# Side-chain chemistry at a minibinder interface with a PIN family protein

The target was a putative toxin component of a toxin-antitoxin system, PIN family, from Actinomycetota.

Target sequence: MTRAVLDPNVLISAFISQRGSSPDRIVRAWREGAFELVVSPKLLAELTEVLDRPKFRRQSADGRASAYVRTLAAGASRHGDPPDPPPVSPDADDDYLFALARAAGADAVVSGDQHLTGLAAPSPPVLTPRQFLERLQRARP

Starting binder sequence: YKERVEAIFAKGEAIENPRQAAELKAELNRLAEDIRRNLGEEAYERFLGLHDELAAFIDVVAGRKLREQQ

Folding the sequences together gives this model.
Amino acid sequence: MTRAVLDPNVLISAFISQRGSSPDRIVRAWREGAFELVVSPKLLAELTEVLDRPKFRRQSADGRASAYVRTLAAGASRHGDPPDPPPVSPDADDDYLFALARAAGADAVVSGDQHLTGLAAPSPPVLTPRQFLERLQRARP
Amino acid sequence: YKERVEAIFAKGEAIENPRQAAELKAELNRLAEDIRRNLGEEAYERFLGLHDELAAFIDVVAGRKLREQQ
Repeated sequence: MTRAVLDPNVLISAFISQRGSSPDRIVRAWREGAFELVVSPKLLAELTEVLDRPKFRRQSADGRASAYVRTLAAGASRHGDPPDPPPVSPDADDDYLFALARAAGADAVVSGDQHLTGLAAPSPPVLTPRQFLERLQRARP
Repeated sequence: YKERVEAIFAKGEAIENPRQAAELKAELNRLAEDIRRNLGEEAYERFLGLHDELAAFIDVVAGRKLREQQ
């Protein structure tokens, strides 16, 4: 089964977007058991912090954001955050995603961020949400 | 209604079979109906987002439990 780390921005986009976007379809596929989603305390904390911002107040209201994060924590494969992630990205705040992915044996990091998709030889490889969704579709009978 | 939401999370973590998942989804739907009846249509519409997330939670924890048993 495919294992992947999703950039927090992909998870945020799935939460706030209209039905049918690539991020939305990826999270729905995860809920259906199509792949193993890898998360960590740092990843979940970043997601929680961002969804708590005023710009997302309407989408996050009435406990909706809390329920989303709790669903991820309950259903995803939880792994600890490796200490001192090696520098691999122009943005050091993203380095932990690759350390997590390697520690968890993930096949990909999924992101639409050009800082990540533009890396020369990331390990594991970076796939855009569309590319990852296409991979999942090819794996289905 | 916060207490009933927390009870749904707690019962979801304790799901061991598909019947319990179905019963918990029925409980969630009754909560939604109670909100509509007691607090009105506007409150019900605001609850629909949370309803969807709770339904997803139930599916996710039930699915994970069944995979662990195989």

All structures and effects on binding described here were computed from a model's assessment of the interface, and none was measured.

## The binder's periphery

The first design swapped K to S at position 2 and A to R at position 10, both in helix 1. Predicted affinity rose, and it replaced the starting binder as the baseline, the best design so far. Neither position held a steady target contact before or after. Elsewhere, binder L50 and E53 settled against target R64 and A67, respectively, while binder R64 lost its hydrogen bond to the target G75 backbone. Any benefit was presumably indirect.

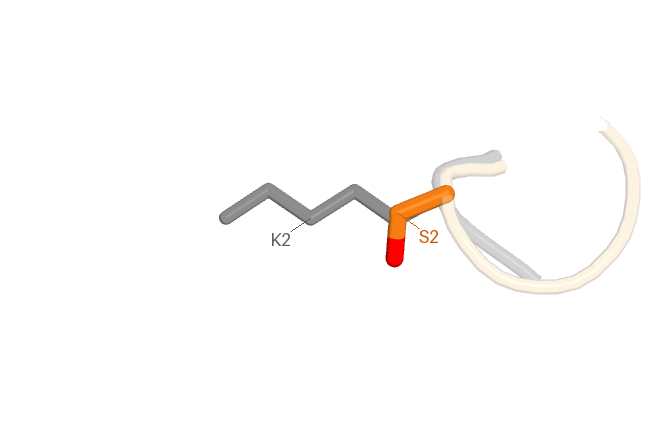
The swap of K to S at position 2, with the old side chain gray and the new one orange; target residues, blue in these close-ups, are too distant to appear here. Each close-up shows one of several predicted models, with close polar atoms joined by dashes; some don't hold up in repeat predictions, and the text doesn't count them.

The next design swapped Y to N at position 1, L to F at position 31, D to E at position 52 and A to L at position 62. It ranked higher and became the baseline. Of these positions, only 52, in helix 3, engaged the target, forming a new salt bridge with its R28. Glutamate's extra reach may have helped, although its contribution was not isolated.

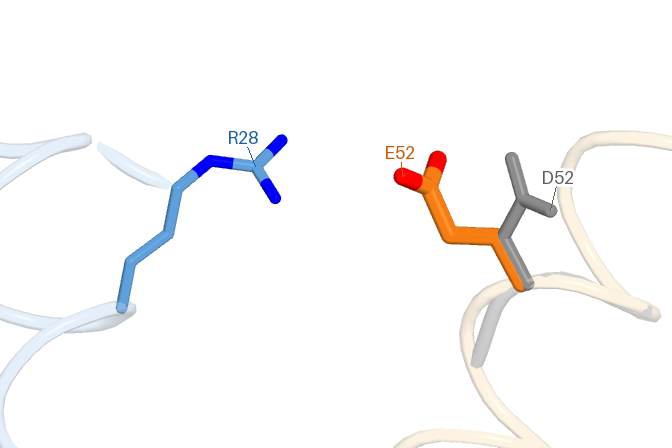
D to E at position 52, with target R28.

## The face of the target's R64–G75 helix

Swaps of F to Y at position 9, R to K at position 46, E to M at position 52 and F to M at position 57 were strongly disfavored by the calculation. In the baseline, binder F9 lay against target A67 and R70, and binder F57 against R70, T71 and A74. The variant could not be placed reliably on the target, so its contacts offered no explanation.

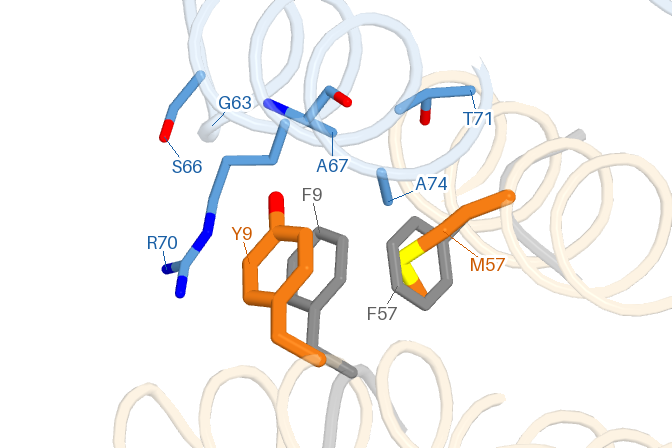
F to Y at position 9 and F to M at position 57, with target G63, S66, A67, R70, T71 and A74.

With R to L at position 46 and E to G at position 53, predicted affinity fell sharply. Position 46 only grazed target D62 in either form. Binder E53 had paired with target R31 and rested on A67 and Y68, whereas glycine merely brushed A67 and T71. Removing the side chain probably left a gap, and glycine may also have weakened helix 3.

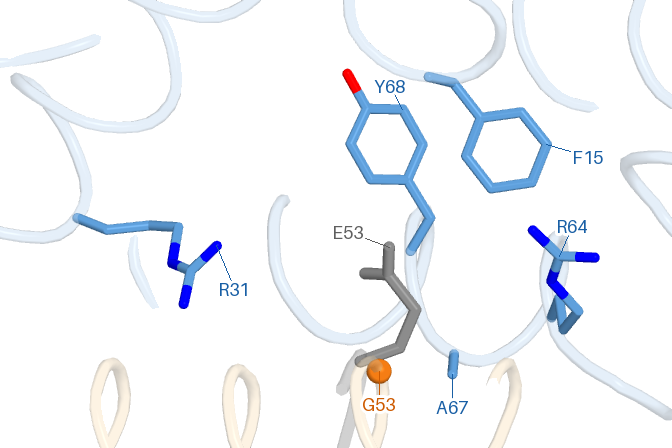
E to G at position 53, with target F15, R31, R64, A67 and Y68.

Another design swapped E to D at position 6, V to F at position 61, R to H at position 64 and R to Q at position 67. It ranked far lower. The shorter D6 lost the salt bridge to target R70, and Q67 lost a faint contact with target G75. Binder F61 gained packing on target A74, and H64 hydrogen-bonded to the backbone of G75 instead of A74. The broken ion pair was one plausible cause.

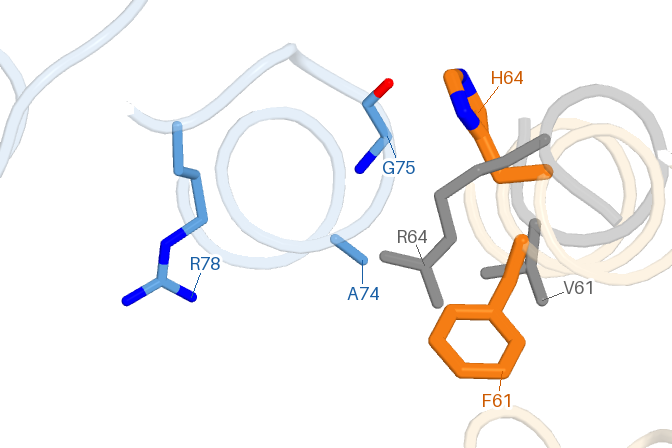
R to H at position 64 and V to F at position 61, with target A74, G75 and R78.

G to S at position 49, together with F to W at position 57, was computed to be highly unfavorable. Serine pressed on target R64, which glycine had scarcely reached, and tryptophan kept phenylalanine's target partners, R70, T71 and A74. The larger side chains may have fitted poorly, but the contacts alone did not explain the decline.

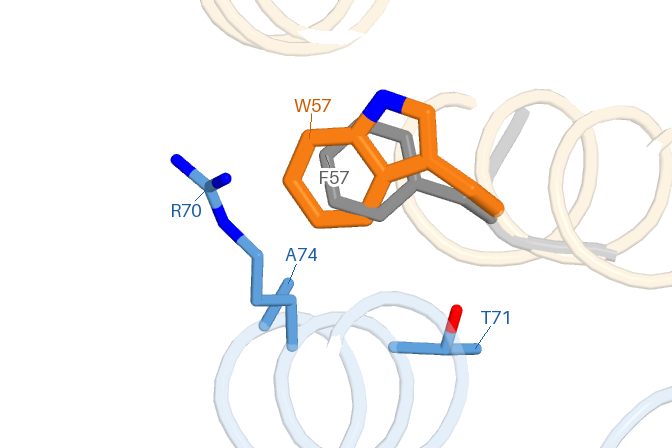
F to W at position 57, with target R70, T71 and A74.

Swapping R to K at position 46 and F to K at position 57 was expected to reduce affinity greatly. The binder adopted a different pose, in which neither lysine held a steady target contact. A flexible cation was probably a poor substitute for a ring lying on a small, largely nonpolar patch beside target R70.

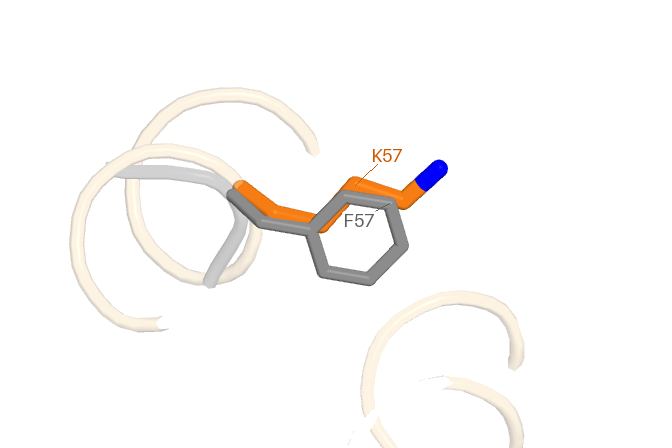
F to K at position 57, with the old binder laid onto the new pose and no target residue near enough to draw.

The design with E to Q at position 13 and E to R at position 53 left predicted affinity essentially unchanged, and the baseline was retained. Position 13 still only skimmed target A74. Binder R53 gave up glutamate's contacts with target R31, A67 and Y68, but lay against F15 and R64 and hydrogen-bonded to the F15 backbone. Binder E52 also lost its bridge to target R28. Position 53 thus appeared not to need a negative charge, perhaps because a long side chain could find other partners.

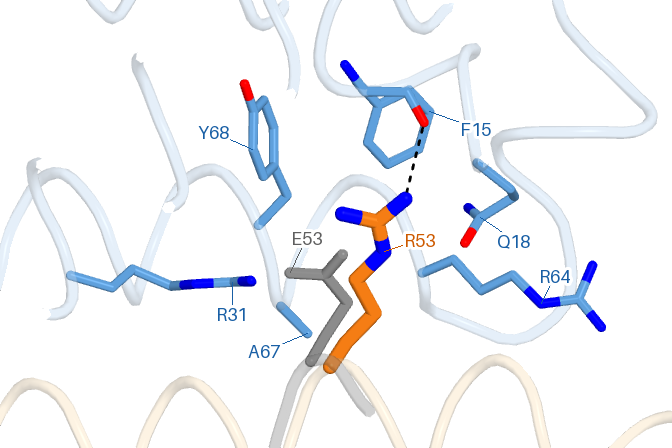
E to R at position 53, with target F15, Q18, R31, R64, A67 and Y68.

Predicted affinity fell for a design combining E to M at position 6, E to Q at position 13, R to K at position 46 and G to A at position 49. Methionine lay against target R70 but could not pair with its charge, which may have accounted for the loss. Positions 13 and 46 shed marginal contacts, and position 49 remained barely within reach of target R64.

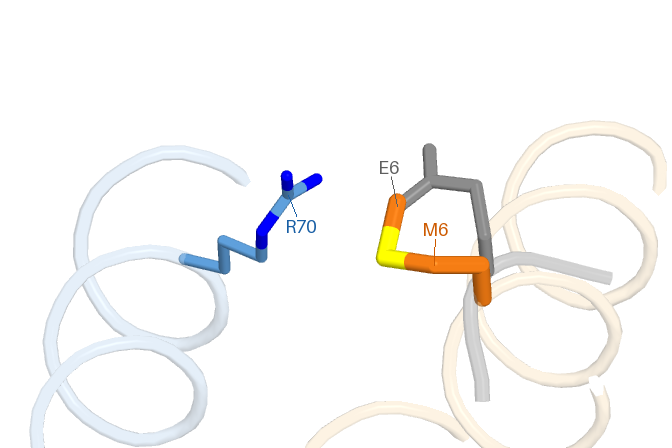
E to M at position 6, with target R70.

The pairing of E to N at position 6 with F to L at position 9 was heavily disfavored by the calculation. Short, neutral N6 hardly reached target R70, and L9 kept R70 but lost A67. Binder E13 formed its own salt bridge to target R70, which apparently did not compensate for these changes in helix 1.

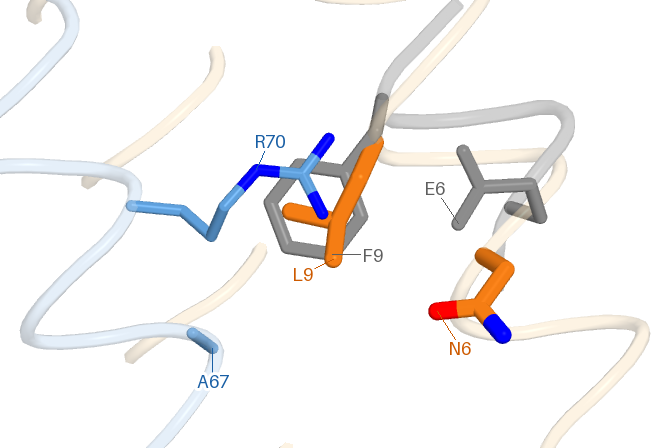
F to L at position 9 and E to N at position 6, with target A67 and R70.

## Around target W30, R31 and G75

A to I at position 56 and R to K at position 64, both in helix 3, were expected to enhance affinity, and this design became the baseline. Isoleucine, like alanine, rested on target R31, but offered more nonpolar surface to the arginine's aliphatic stem. Lysine kept the hydrogen bond to the target A74 backbone and added packing on G75. Either swap could have supplied the gain, which came despite the loss of binder E52's bridge to target R28.

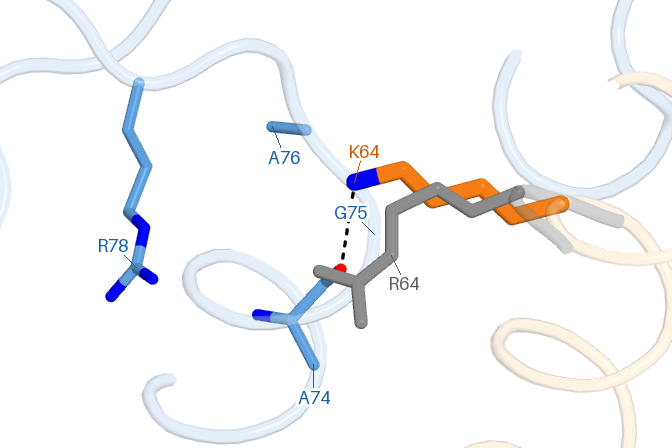
R to K at position 64, with target A74, G75, A76 and R78.

A design with F to L at position 9 and V to I at position 60 ranked much lower. Binder V60 had nestled among target W30, R31 and T71; isoleucine kept only W30 and reached A74, suggesting a site with little spare room. L9 touched target S66 as well as A67 and R70, so any cost of leucine seemed to lie in its shape rather than in lost partners.

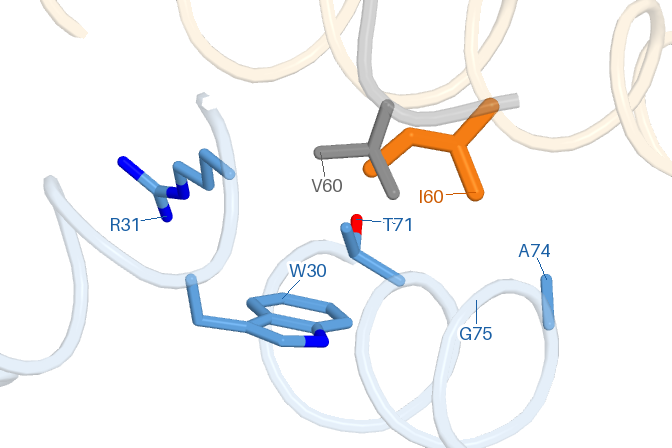
V to I at position 60, with target W30, R31, T71, A74 and G75.

V to T at position 60 with K to L at position 64 produced a steep fall in predicted affinity. Threonine, valine's size but polar, kept target W30 and T71 and lost R31. Leucine still lay on target G75 but had no side-chain donor for the A74 backbone. A hydroxyl in a nonpolar site and a missing hydrogen bond could each have contributed.

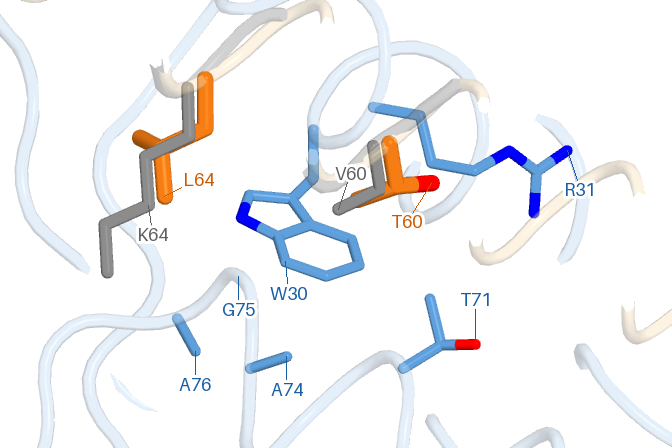
V to T at position 60 and K to L at position 64, with target W30, R31, T71, A74, G75 and A76.

## Contacts near target A67

Swapping L to M at position 50 and E to Y at position 53 was computed to be markedly unfavorable. Methionine added target A67 to leucine's contact with G63, and tyrosine added target F15 and Y68 to glutamate's R64 and A67. The broader packing did not explain the result, although a rigid ring may have adapted less readily than glutamate or arginine.

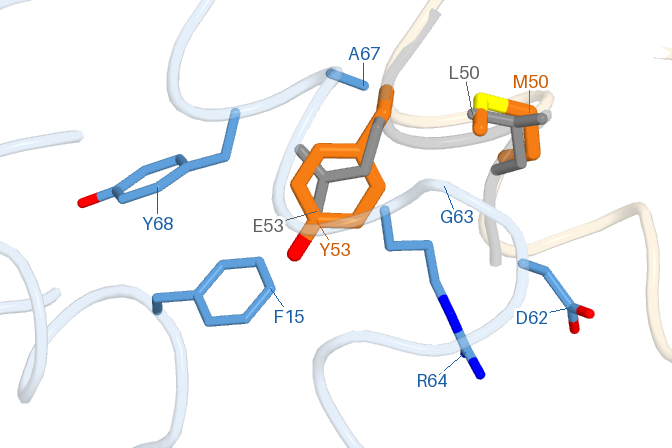
E to Y at position 53 and L to M at position 50, with target F15, D62, G63, R64, A67 and Y68.

F to I at position 9 and R to E at position 67 gave a design that ranked far below the baseline. Isoleucine kept target R70 but lost A67. Binder R67 had grazed target E32 and G33, whereas glutamate made no steady contact and may have been repelled by E32. Binder F57 and K64 both lost their hold on target A74.

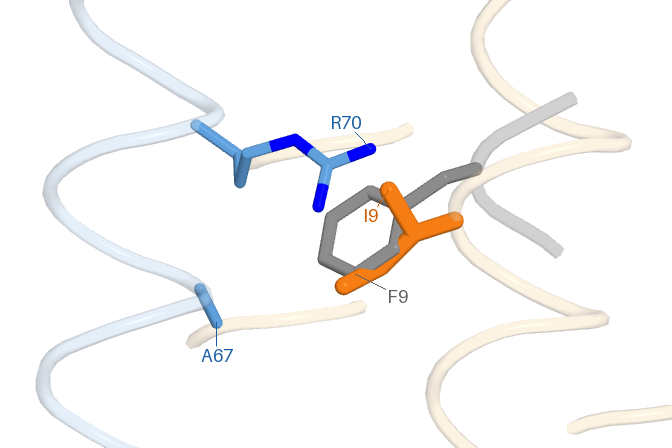
F to I at position 9, with target A67 and R70.

When F to I at position 9 was paired with R to D at position 67, predicted affinity again fell sharply. Aspartate found no steady partner, binder I9 again missed target A67, and binder V60 slipped off target R31. Because both designs combined isoleucine with an acidic residue, the two effects could not be separated.

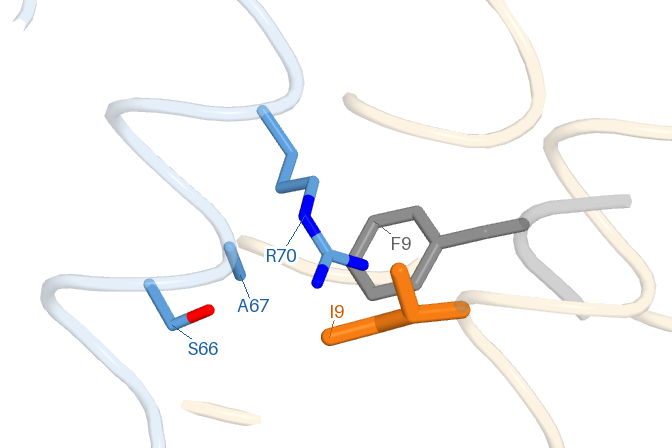
F to I at position 9, with target S66, A67 and R70.

## What the target asks of a binder

The best design was the baseline reached with A to I at position 56 and R to K at position 64, which also carried the earlier N1, S2, R10, F31, E52 and L62. It ranked far above the starting binder, and its interface was predicted with confidence.

Final binder sequence: NSERVEAIFRKGEAIENPRQAAELKAELNRFAEDIRRNLGEEAYERFLGLHEELAIFIDVVLGKKLREQQ

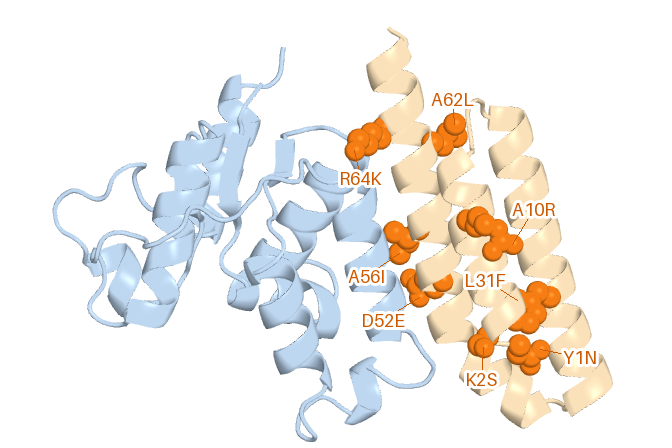
The whole final complex, with the target pale blue, the binder pale orange and side chains that differ from the start as orange spheres.

Since swaps always came in groups, each positional preference remained an inference. The predictions favored phenylalanine at binder positions 9 and 57, covering target A67, R70, T71 and A74, and a glutamate at position 6 long enough to pair with R70. Along helix 3, they favored leucine at 50 against target G63, isoleucine at 56 against R31, compact nonpolar valine at 60 among W30, R31 and T71, and lysine at 64 donating a hydrogen bond to the A74 backbone. Position 53 accommodated a long, flexible side chain of either charge.

The calculations argued against replacing either phenylalanine, even with another aromatic residue, and against shortening or neutralizing E6. They also disfavored designs with glycine or tyrosine at 53, a larger or polar residue at 60, leucine at 64, or an acid at 67. Additional contacts alone did not ensure higher predicted affinity.